Side-chain substitutions in a minibinder against fumarate hydratase

The target is fumarate hydratase from Enterobacterales.

Target sequence: MSYRKTNIPEEIQAAVGYAVSLLLEAGKPIHMHEITALLQQHAEQASDESLKNHLLHAIRLIADKMN

Starting minibinder sequence: SIEQLRRELNEDKAKMDQLLREAEASPRISEENKRAARGHAREFYDAVREVNENAGISRRAAHALMIKAAVNFVEFLLIIDQ

Folding the sequences together gives this model.
């Protein structure tokens, strides 16, 4: 009954929310390439291999579906 | 500006409309995942509506809603990709 998917989505939520908040505070457009660039930075800094792979998957998905 | 944020959200809404139709029609997505995806789409649409319909929306409130919209869009994508 415990579904571990919610832990990884929470970390992805936080990463996406943080990326959007940085773009908004900088006055930058919220475009796919800006969000994915910030998520890439998070993925490069992630120490958890599972989180890193999920971030990379989200980056590819955003690039693929939102263009 | 708030007007710019609304334009960006409307572009995203058009994309969500398309992806949701495709997900609903897909035989490869389980009914459980379709239900979960619809939940995230609803949260996304609620955020879009609030930004569009609140003429006096504060920048802080609009930013929070932009974050909610983006997070739910990404969650939607993760679900339908399974």
């Amino acid at each position: 009954m415990s579904y571990r998917k919610t832990n990884i989505p929470e970390e992805i939520q936080a990463a996406v929310g943080y990326a959007v908040s940085l773009l908004l505070e900088a006055g930058k457009p919220i475009h796919m390439h800006e969000i994915t660039a910030l998520l890439q930075q998070h993925a490069e800094q992630a120490s958890d291999e599972s989180l890193k792979n999920h971030l990379l998957h989200a980056i590819r998905l955003i690039a693929d579906k939102m263009n | 500006s708030i007007e710019q944020l609304r334009r960006e959200l409307n572009e995203d809404k058009a994309k969500m409309d398309q992806l949701l139709r495709e997900a609903e029609a897909s035989p490869r997505i389980s009914e459980e995942n379709k239900r979960a995806a619809r939940g995230h789409a609803r949260e996304f649409y609620d955020a879009v509506r609030e930004v569009n319909e609140n003429a006096g929306i504060s920048r802080r409130a609009a930013h929070a809603l932009m974050i909610k919209a983006a997070v739910n869009f990404v969650e939607f994508l993760l679900i339908i990709d399974q």

All structures and effects on binding described here are computed predictions, not measurements.

The first mutant, F73W, ranks lower than the starting design. Phe73, in helix 3 of the binder, rests against target Met66, a favorable pairing of an aromatic ring with a flexible, sulfur-containing side chain. With tryptophan, the binder cannot be placed reliably on the target, perhaps because the larger ring does not fit. The starting design remains the running best.

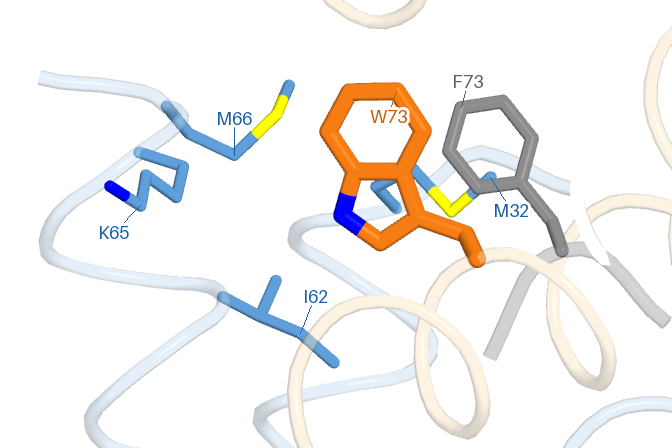
F73W beside target Met32, Ile62, Lys65 and Met66, with the old side chain in gray, the new one in orange and target residues in blue. In every panel, a dashed line is a polar contact in that particular model; some don't hold up in repeat predictions, and the text doesn't count them.

E8I, in helix 1, is predicted to boost binding. Binder Glu8 forms a hydrogen bond to the backbone of Ile30 in a target loop, whereas isoleucine lies against both Ile30 and His31. Burying a carboxylate means stripping away its water, so nonpolar contact may be worth more here than the hydrogen bond. This mutant becomes the running best.

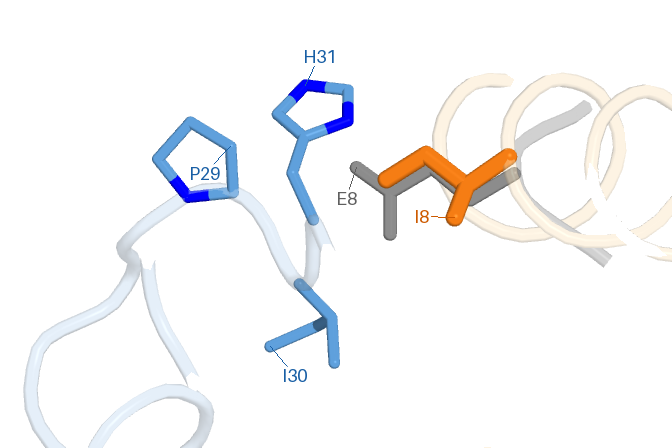
E8I with target Pro29, Ile30 and His31.

The double mutant K15I/M66F ranks far lower than the running best. Beforehand, binder Lys15 lies along target Met66, and the binder's own Met66 meets target Ile30; afterward, there is no dependable model of the complex. Isoleucine lacks the reach of lysine, and phenylalanine is bulkier and stiffer than methionine, so either could be responsible.

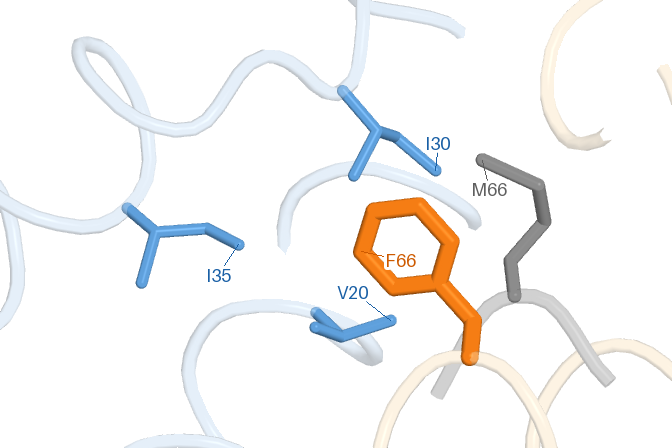
The binder's M66F substitution with target Val20, Ile30 and Ile35.

D12P/M66Q is predicted to diminish binding. Binder Asp12 only grazes target Met32 and Met66, and proline keeps just the marginal contact with the latter. Binder Gln66 still meets target Ile30. Proline may disturb helix 1, and a polar amide may be a poor partner for isoleucine, but their effects cannot be separated.

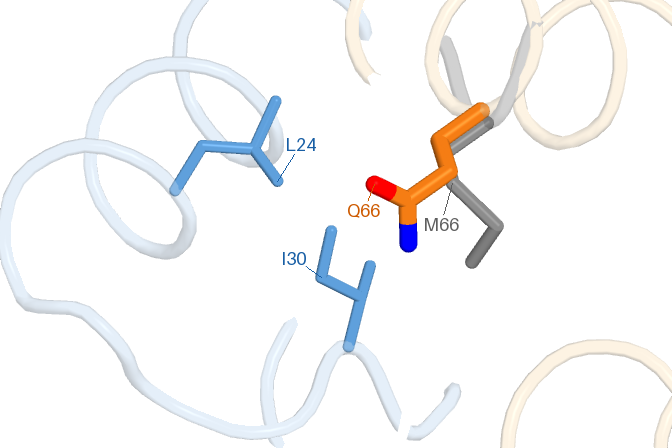
The binder's M66Q substitution with target Leu24 and Ile30.

With D12F, the ranking is essentially unchanged. The phenylalanine ring settles against target Met32, which the aspartate scarcely reaches. An added hydrophobic contact is thus not always an improvement, and the running best keeps Asp12.

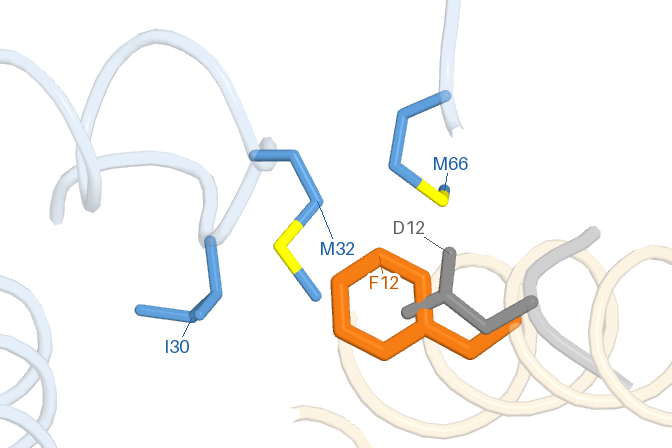
D12F near target Ile30, Met32 and Met66.

D81S, near the end of helix 3, ranks lower. Binder Asp81 hydrogen-bonds to target His57 and touches target Leu61; the shorter serine keeps only the leucine contact. Binder Leu78 also replaces Leu77 against that leucine. In this background, the lost hydrogen bond or the rearranged packing could account for the decline.

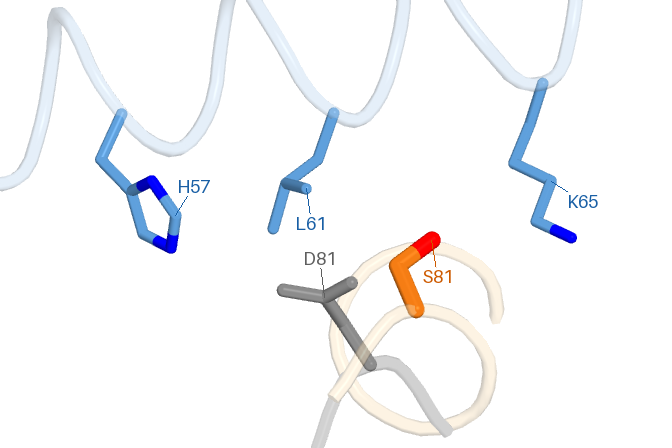
D81S with target His57, Leu61 and Lys65.

Reversing a charge with E75K is predicted to diminish binding. In the running best, binder Glu75 only skims target Pro9 and Gln13, while lysine makes a hydrogen bond to Gln13. The contacts do not explain the loss, although exposed hydrogen bonds often contribute little because water competes for them.

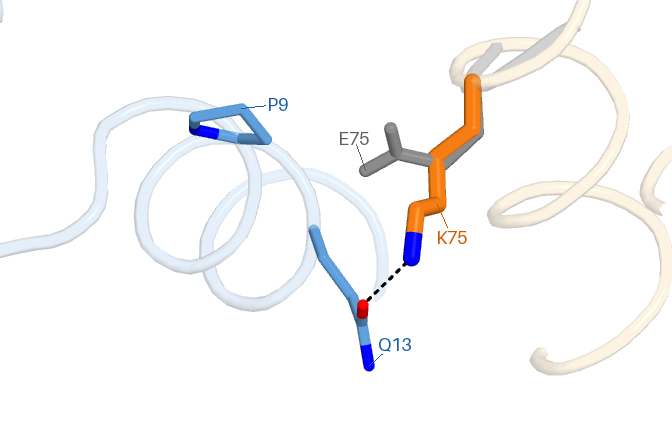
E75K beside target Pro9 and Gln13.

The mutant D12V ranks far lower. Binder Asp12 has only glancing contact with target Met32 and Met66, yet valine leaves the binding arrangement uncertain. Size is an unlikely cause, since phenylalanine is tolerated. Valine branches at its beta carbon and is relatively unfavorable in helices, so strain in helix 1 is one possibility, as it is for proline.

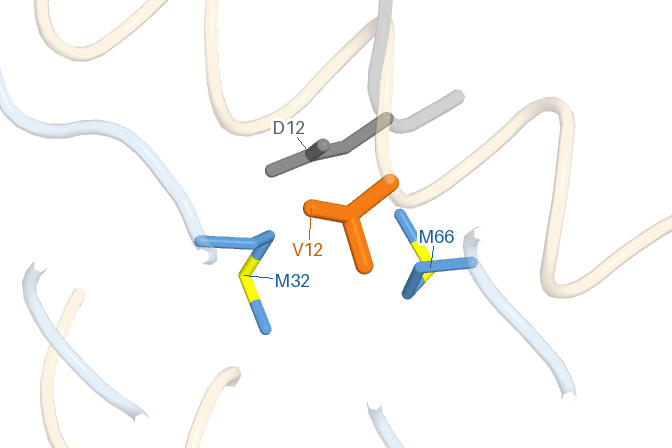
D12V with target Met32 and Met66.

V74L is predicted to diminish binding sharply. Binder Val74 sits against Val16 and Ile62, both on target helices, and with leucine no convincing complex emerges. Leucine is also hydrophobic, but it is a carbon larger and branches farther from the backbone. This suggests a snug site where shape matters as much as hydrophobicity.

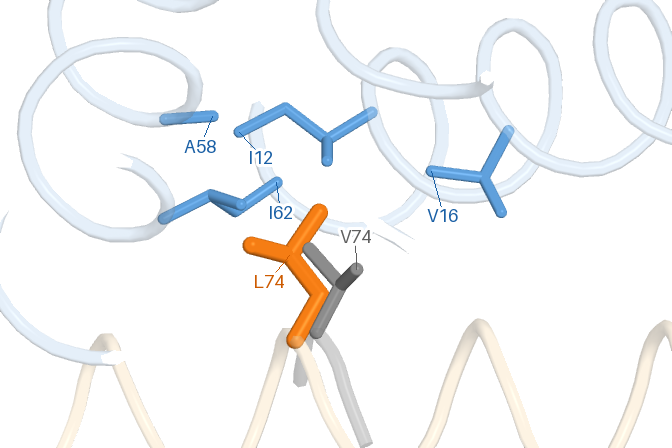
V74L among target Ile12, Val16, Ala58 and Ile62.

D81N ranks far lower than the running best. Binder Asp81 engages target His57 and Leu61, whereas the asparagine mutant has no trustworthy placement. The amide is similar in size but uncharged, which might weaken the pairing with histidine in this background. Why it fares so much worse than serine is not evident from the contacts.

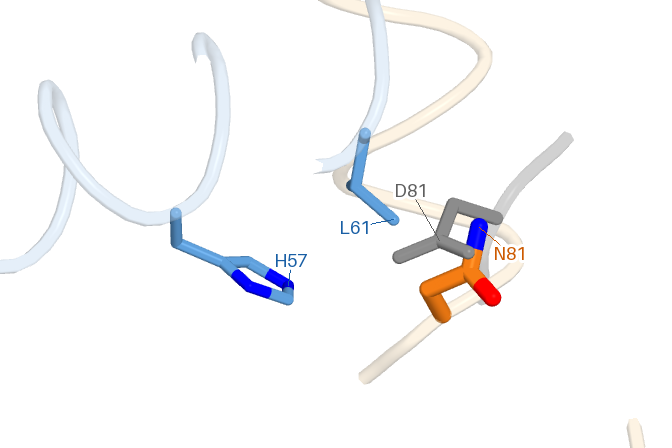
D81N beside target His57 and Leu61.

Predicted binding is greatly diminished by I67W. Binder Ile67 lies against Val20 and Ser21 on a target helix, and with tryptophan the binder's position is no longer well defined. Closely packed helices leave little spare room, and a large, rigid indole probably holds the surfaces apart.

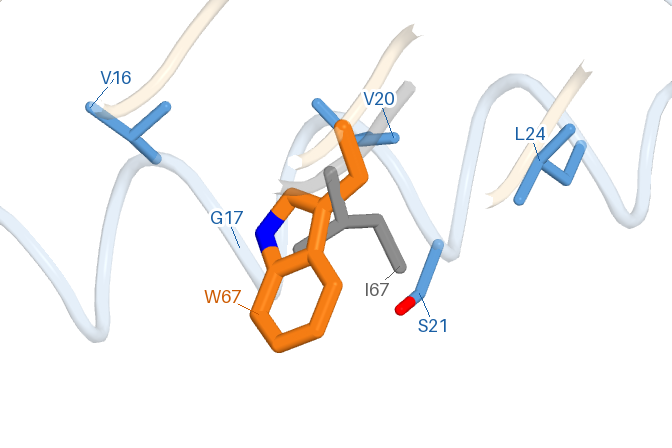
I67W with target Val16, Gly17, Val20, Ser21 and Leu24.

K15E ranks far lower. Binder Lys15 runs alongside target Met66, but the glutamate mutant yields no reliable complex. Lysine offers a long hydrocarbon stem and a positive tip, which may suit the carbonyls at the C-terminal end of this target helix. Glutamate is shorter and negative, and the isoleucine tried earlier also lacks that reach and positive charge.

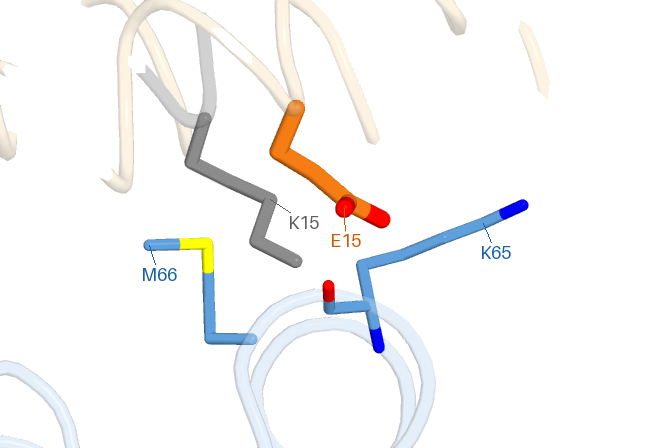
K15E near target Lys65 and Met66.

Together, I8D/L77I are predicted to diminish binding. Binder Asp8 touches target Pro29 and His31 and hydrogen-bonds to the Ile30 backbone, a bond Glu8 also makes. Binder Ile77 retains leucine's contacts with target Leu61, Ile62 and Lys65, but the bond from binder Asp81 to target His57 disappears. A penalty for a carboxylate at position 8 would agree with E8I, though neither substitution is isolated here.

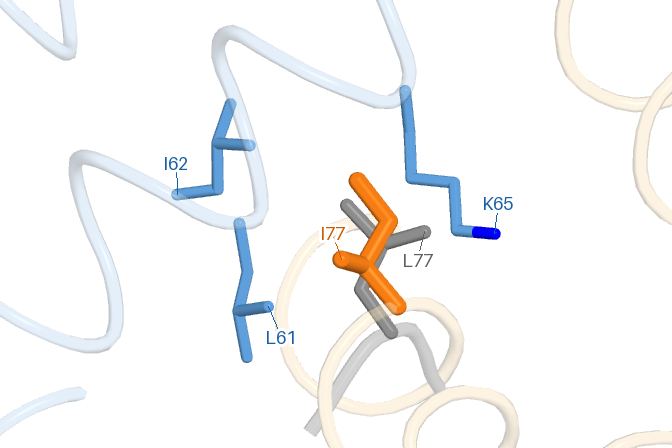
L77I with target Leu61, Ile62 and Lys65.

H63M/L77D ranks much lower. In the running best, binder His63 leans on target Leu24, and binder Leu77 covers target Leu61, Ile62 and Lys65. The mutant cannot be positioned with confidence. Putting a charge against the largely nonpolar patch opposite position 77 is a plausible cause, but replacing the histidine may also contribute.

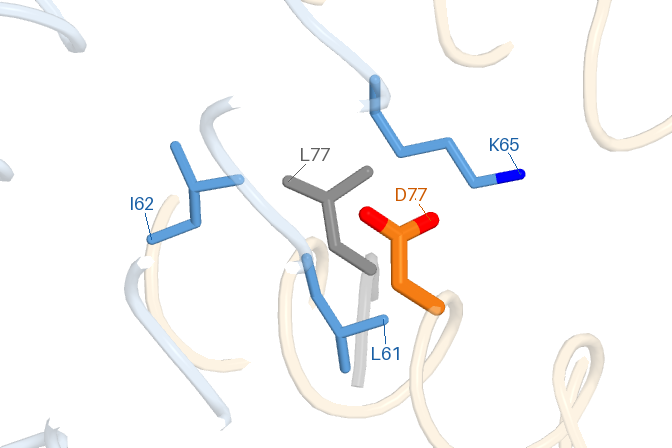
L77D with target Leu61, Ile62 and Lys65.

I8V leaves predicted binding about the same. Valine keeps the contact with target Ile30 and gives up the one with His31, suggesting that nonpolar contact with Ile30 is the more important part. The running best retains Ile8.

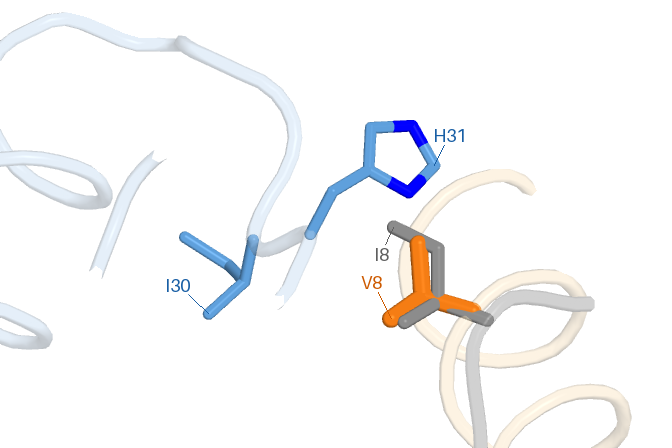
I8V beside target Ile30 and His31.

The pair H63I/A70M is predicted to diminish binding severely. Binder His63 contacts target Leu24, while binder Ala70 sits just within reach of target Val16, Val20 and Ile35. The mutant gives no credible arrangement. A lightly touching alanine may occupy a space too tight for methionine, although the loss of His63 again prevents a clean assignment.

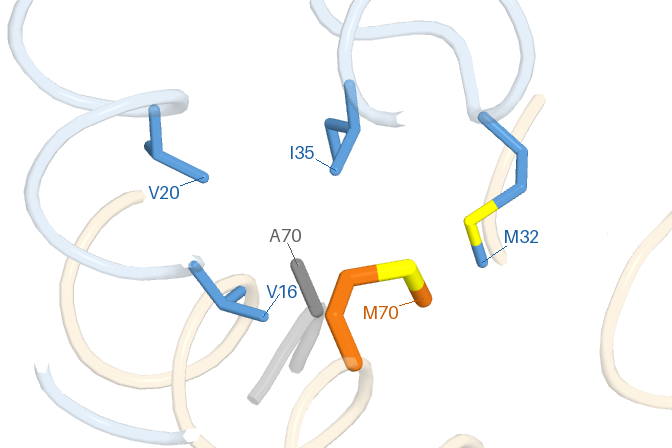
A70M among target Val16, Val20, Met32 and Ile35.

M66A is predicted to boost binding greatly. Binder Met66 presses on target Ile30, whereas alanine only brushes target Val20, Leu24 and Ile30, and binder Leu5 now reaches Ile30 as well. Removing bulk may let the target loop settle closer to helix 1. That reading is compatible with the lower ranks of the mutants containing phenylalanine or glutamine here. The running best now carries E8I/M66A.

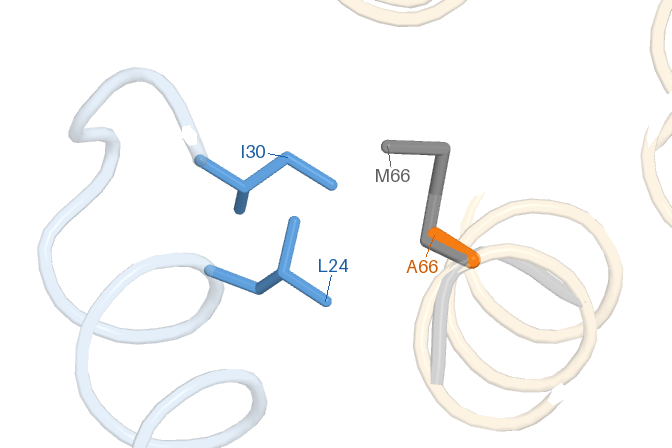
The binder's M66A substitution with target Leu24 and Ile30.

I67A/L77I ranks about level with this new running best. Binder Ala67 keeps isoleucine's contact with target Leu24 but loses Val20 and Ser21, while binder Ile77 adds target Met66 to leucine's partners. The whole binder shifts: its Gln4 meets target Pro29, and its His63 touches target Gly27 and hydrogen-bonds to the Lys28 backbone. In exchange, binder Leu5 and Ile8 leave target Ile30, and binder Val71 leaves target Gln13. Gains and losses appear to cancel, and the mutant is not carried forward.

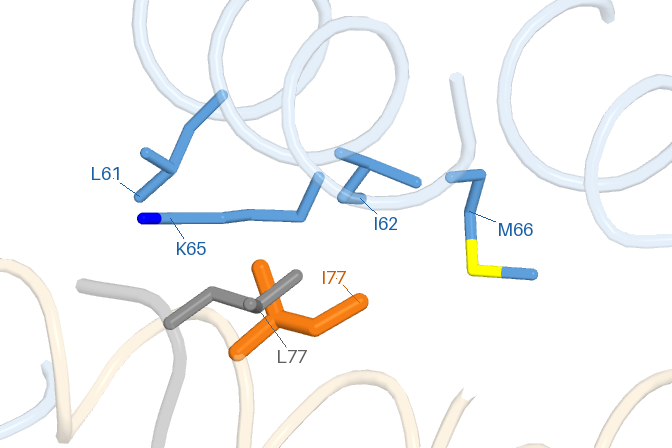
L77I with target Leu61, Ile62, Lys65 and Met66.

L77I/D81S ranks higher and becomes the running best. At binder position 77, isoleucine keeps target Ile62 and Lys65 and trades Leu61 for Met66. Binder Ser81 loses the hydrogen bond to target His57 but stays against target Leu61, where binder Leu78 joins it. Binder Lys15 gains a hydrogen bond to the backbone of target Lys65, and binder Val74 reaches target Met32. This repacking may outweigh the lost bond. D81S alone ranks lower in the earlier background, so its effect may depend on Ile77, Ala66 or both, and neither new substitution can take sole credit.

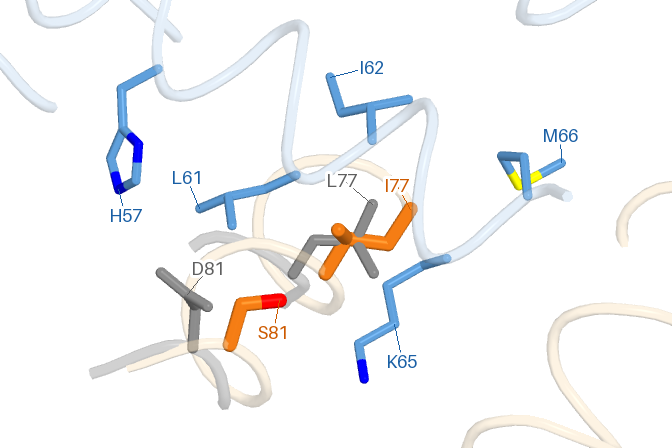
L77I/D81S with target His57, Leu61, Ile62, Lys65 and Met66.

The best design overall carries E8I/M66A/L77I/D81S. It ranks far higher than the start, and its interface is predicted with confidence.

Final sequence: SIEQLRRILNEDKAKMDQLLREAEASPRISEENKRAARGHAREFYDAVREVNENAGISRRAAHALAIKAAVNFVEFILIISQ

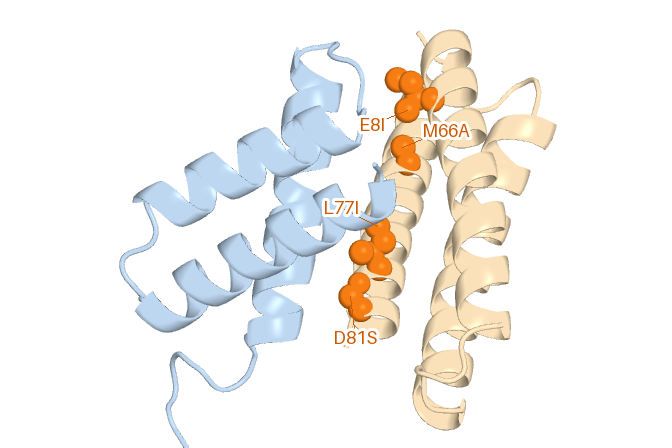
The whole final complex, with the target in pale blue, the binder in pale orange and side chains that differ from the start as orange spheres.

Against this target, the predictions favor a closely fitted, mostly nonpolar face on binder helix 3. Binder Ile67, Val71, Phe73 and Val74 cover a surface that includes target Val16, Val20, Leu24, Met32, Ile62 and Met66, and binder Ile77 and Leu78 extend the packing around target Leu61 and Lys65. Alanine is favored at binder position 66. Ala70 and His63 are prudent to keep, though they are changed only in double mutants. At position 81, aspartate is preferred among single substitutions, while serine is favored in the company of Ile77 and Ala66.

On helix 1, the predictions favor isoleucine or valine at position 8, facing target Ile30, and lysine at position 15, reaching target Lys65 and Met66. They disfavor extra bulk at binder positions 67, 73 and 74, valine at 12, asparagine at 81 and charge reversal at 15 or 75. With less certainty, they also argue against proline at 12, methionine at 70 and aspartate at 77. Overall, they reward side chains that match the available space more than those that simply add hydrophobic surface or a hydrogen bond.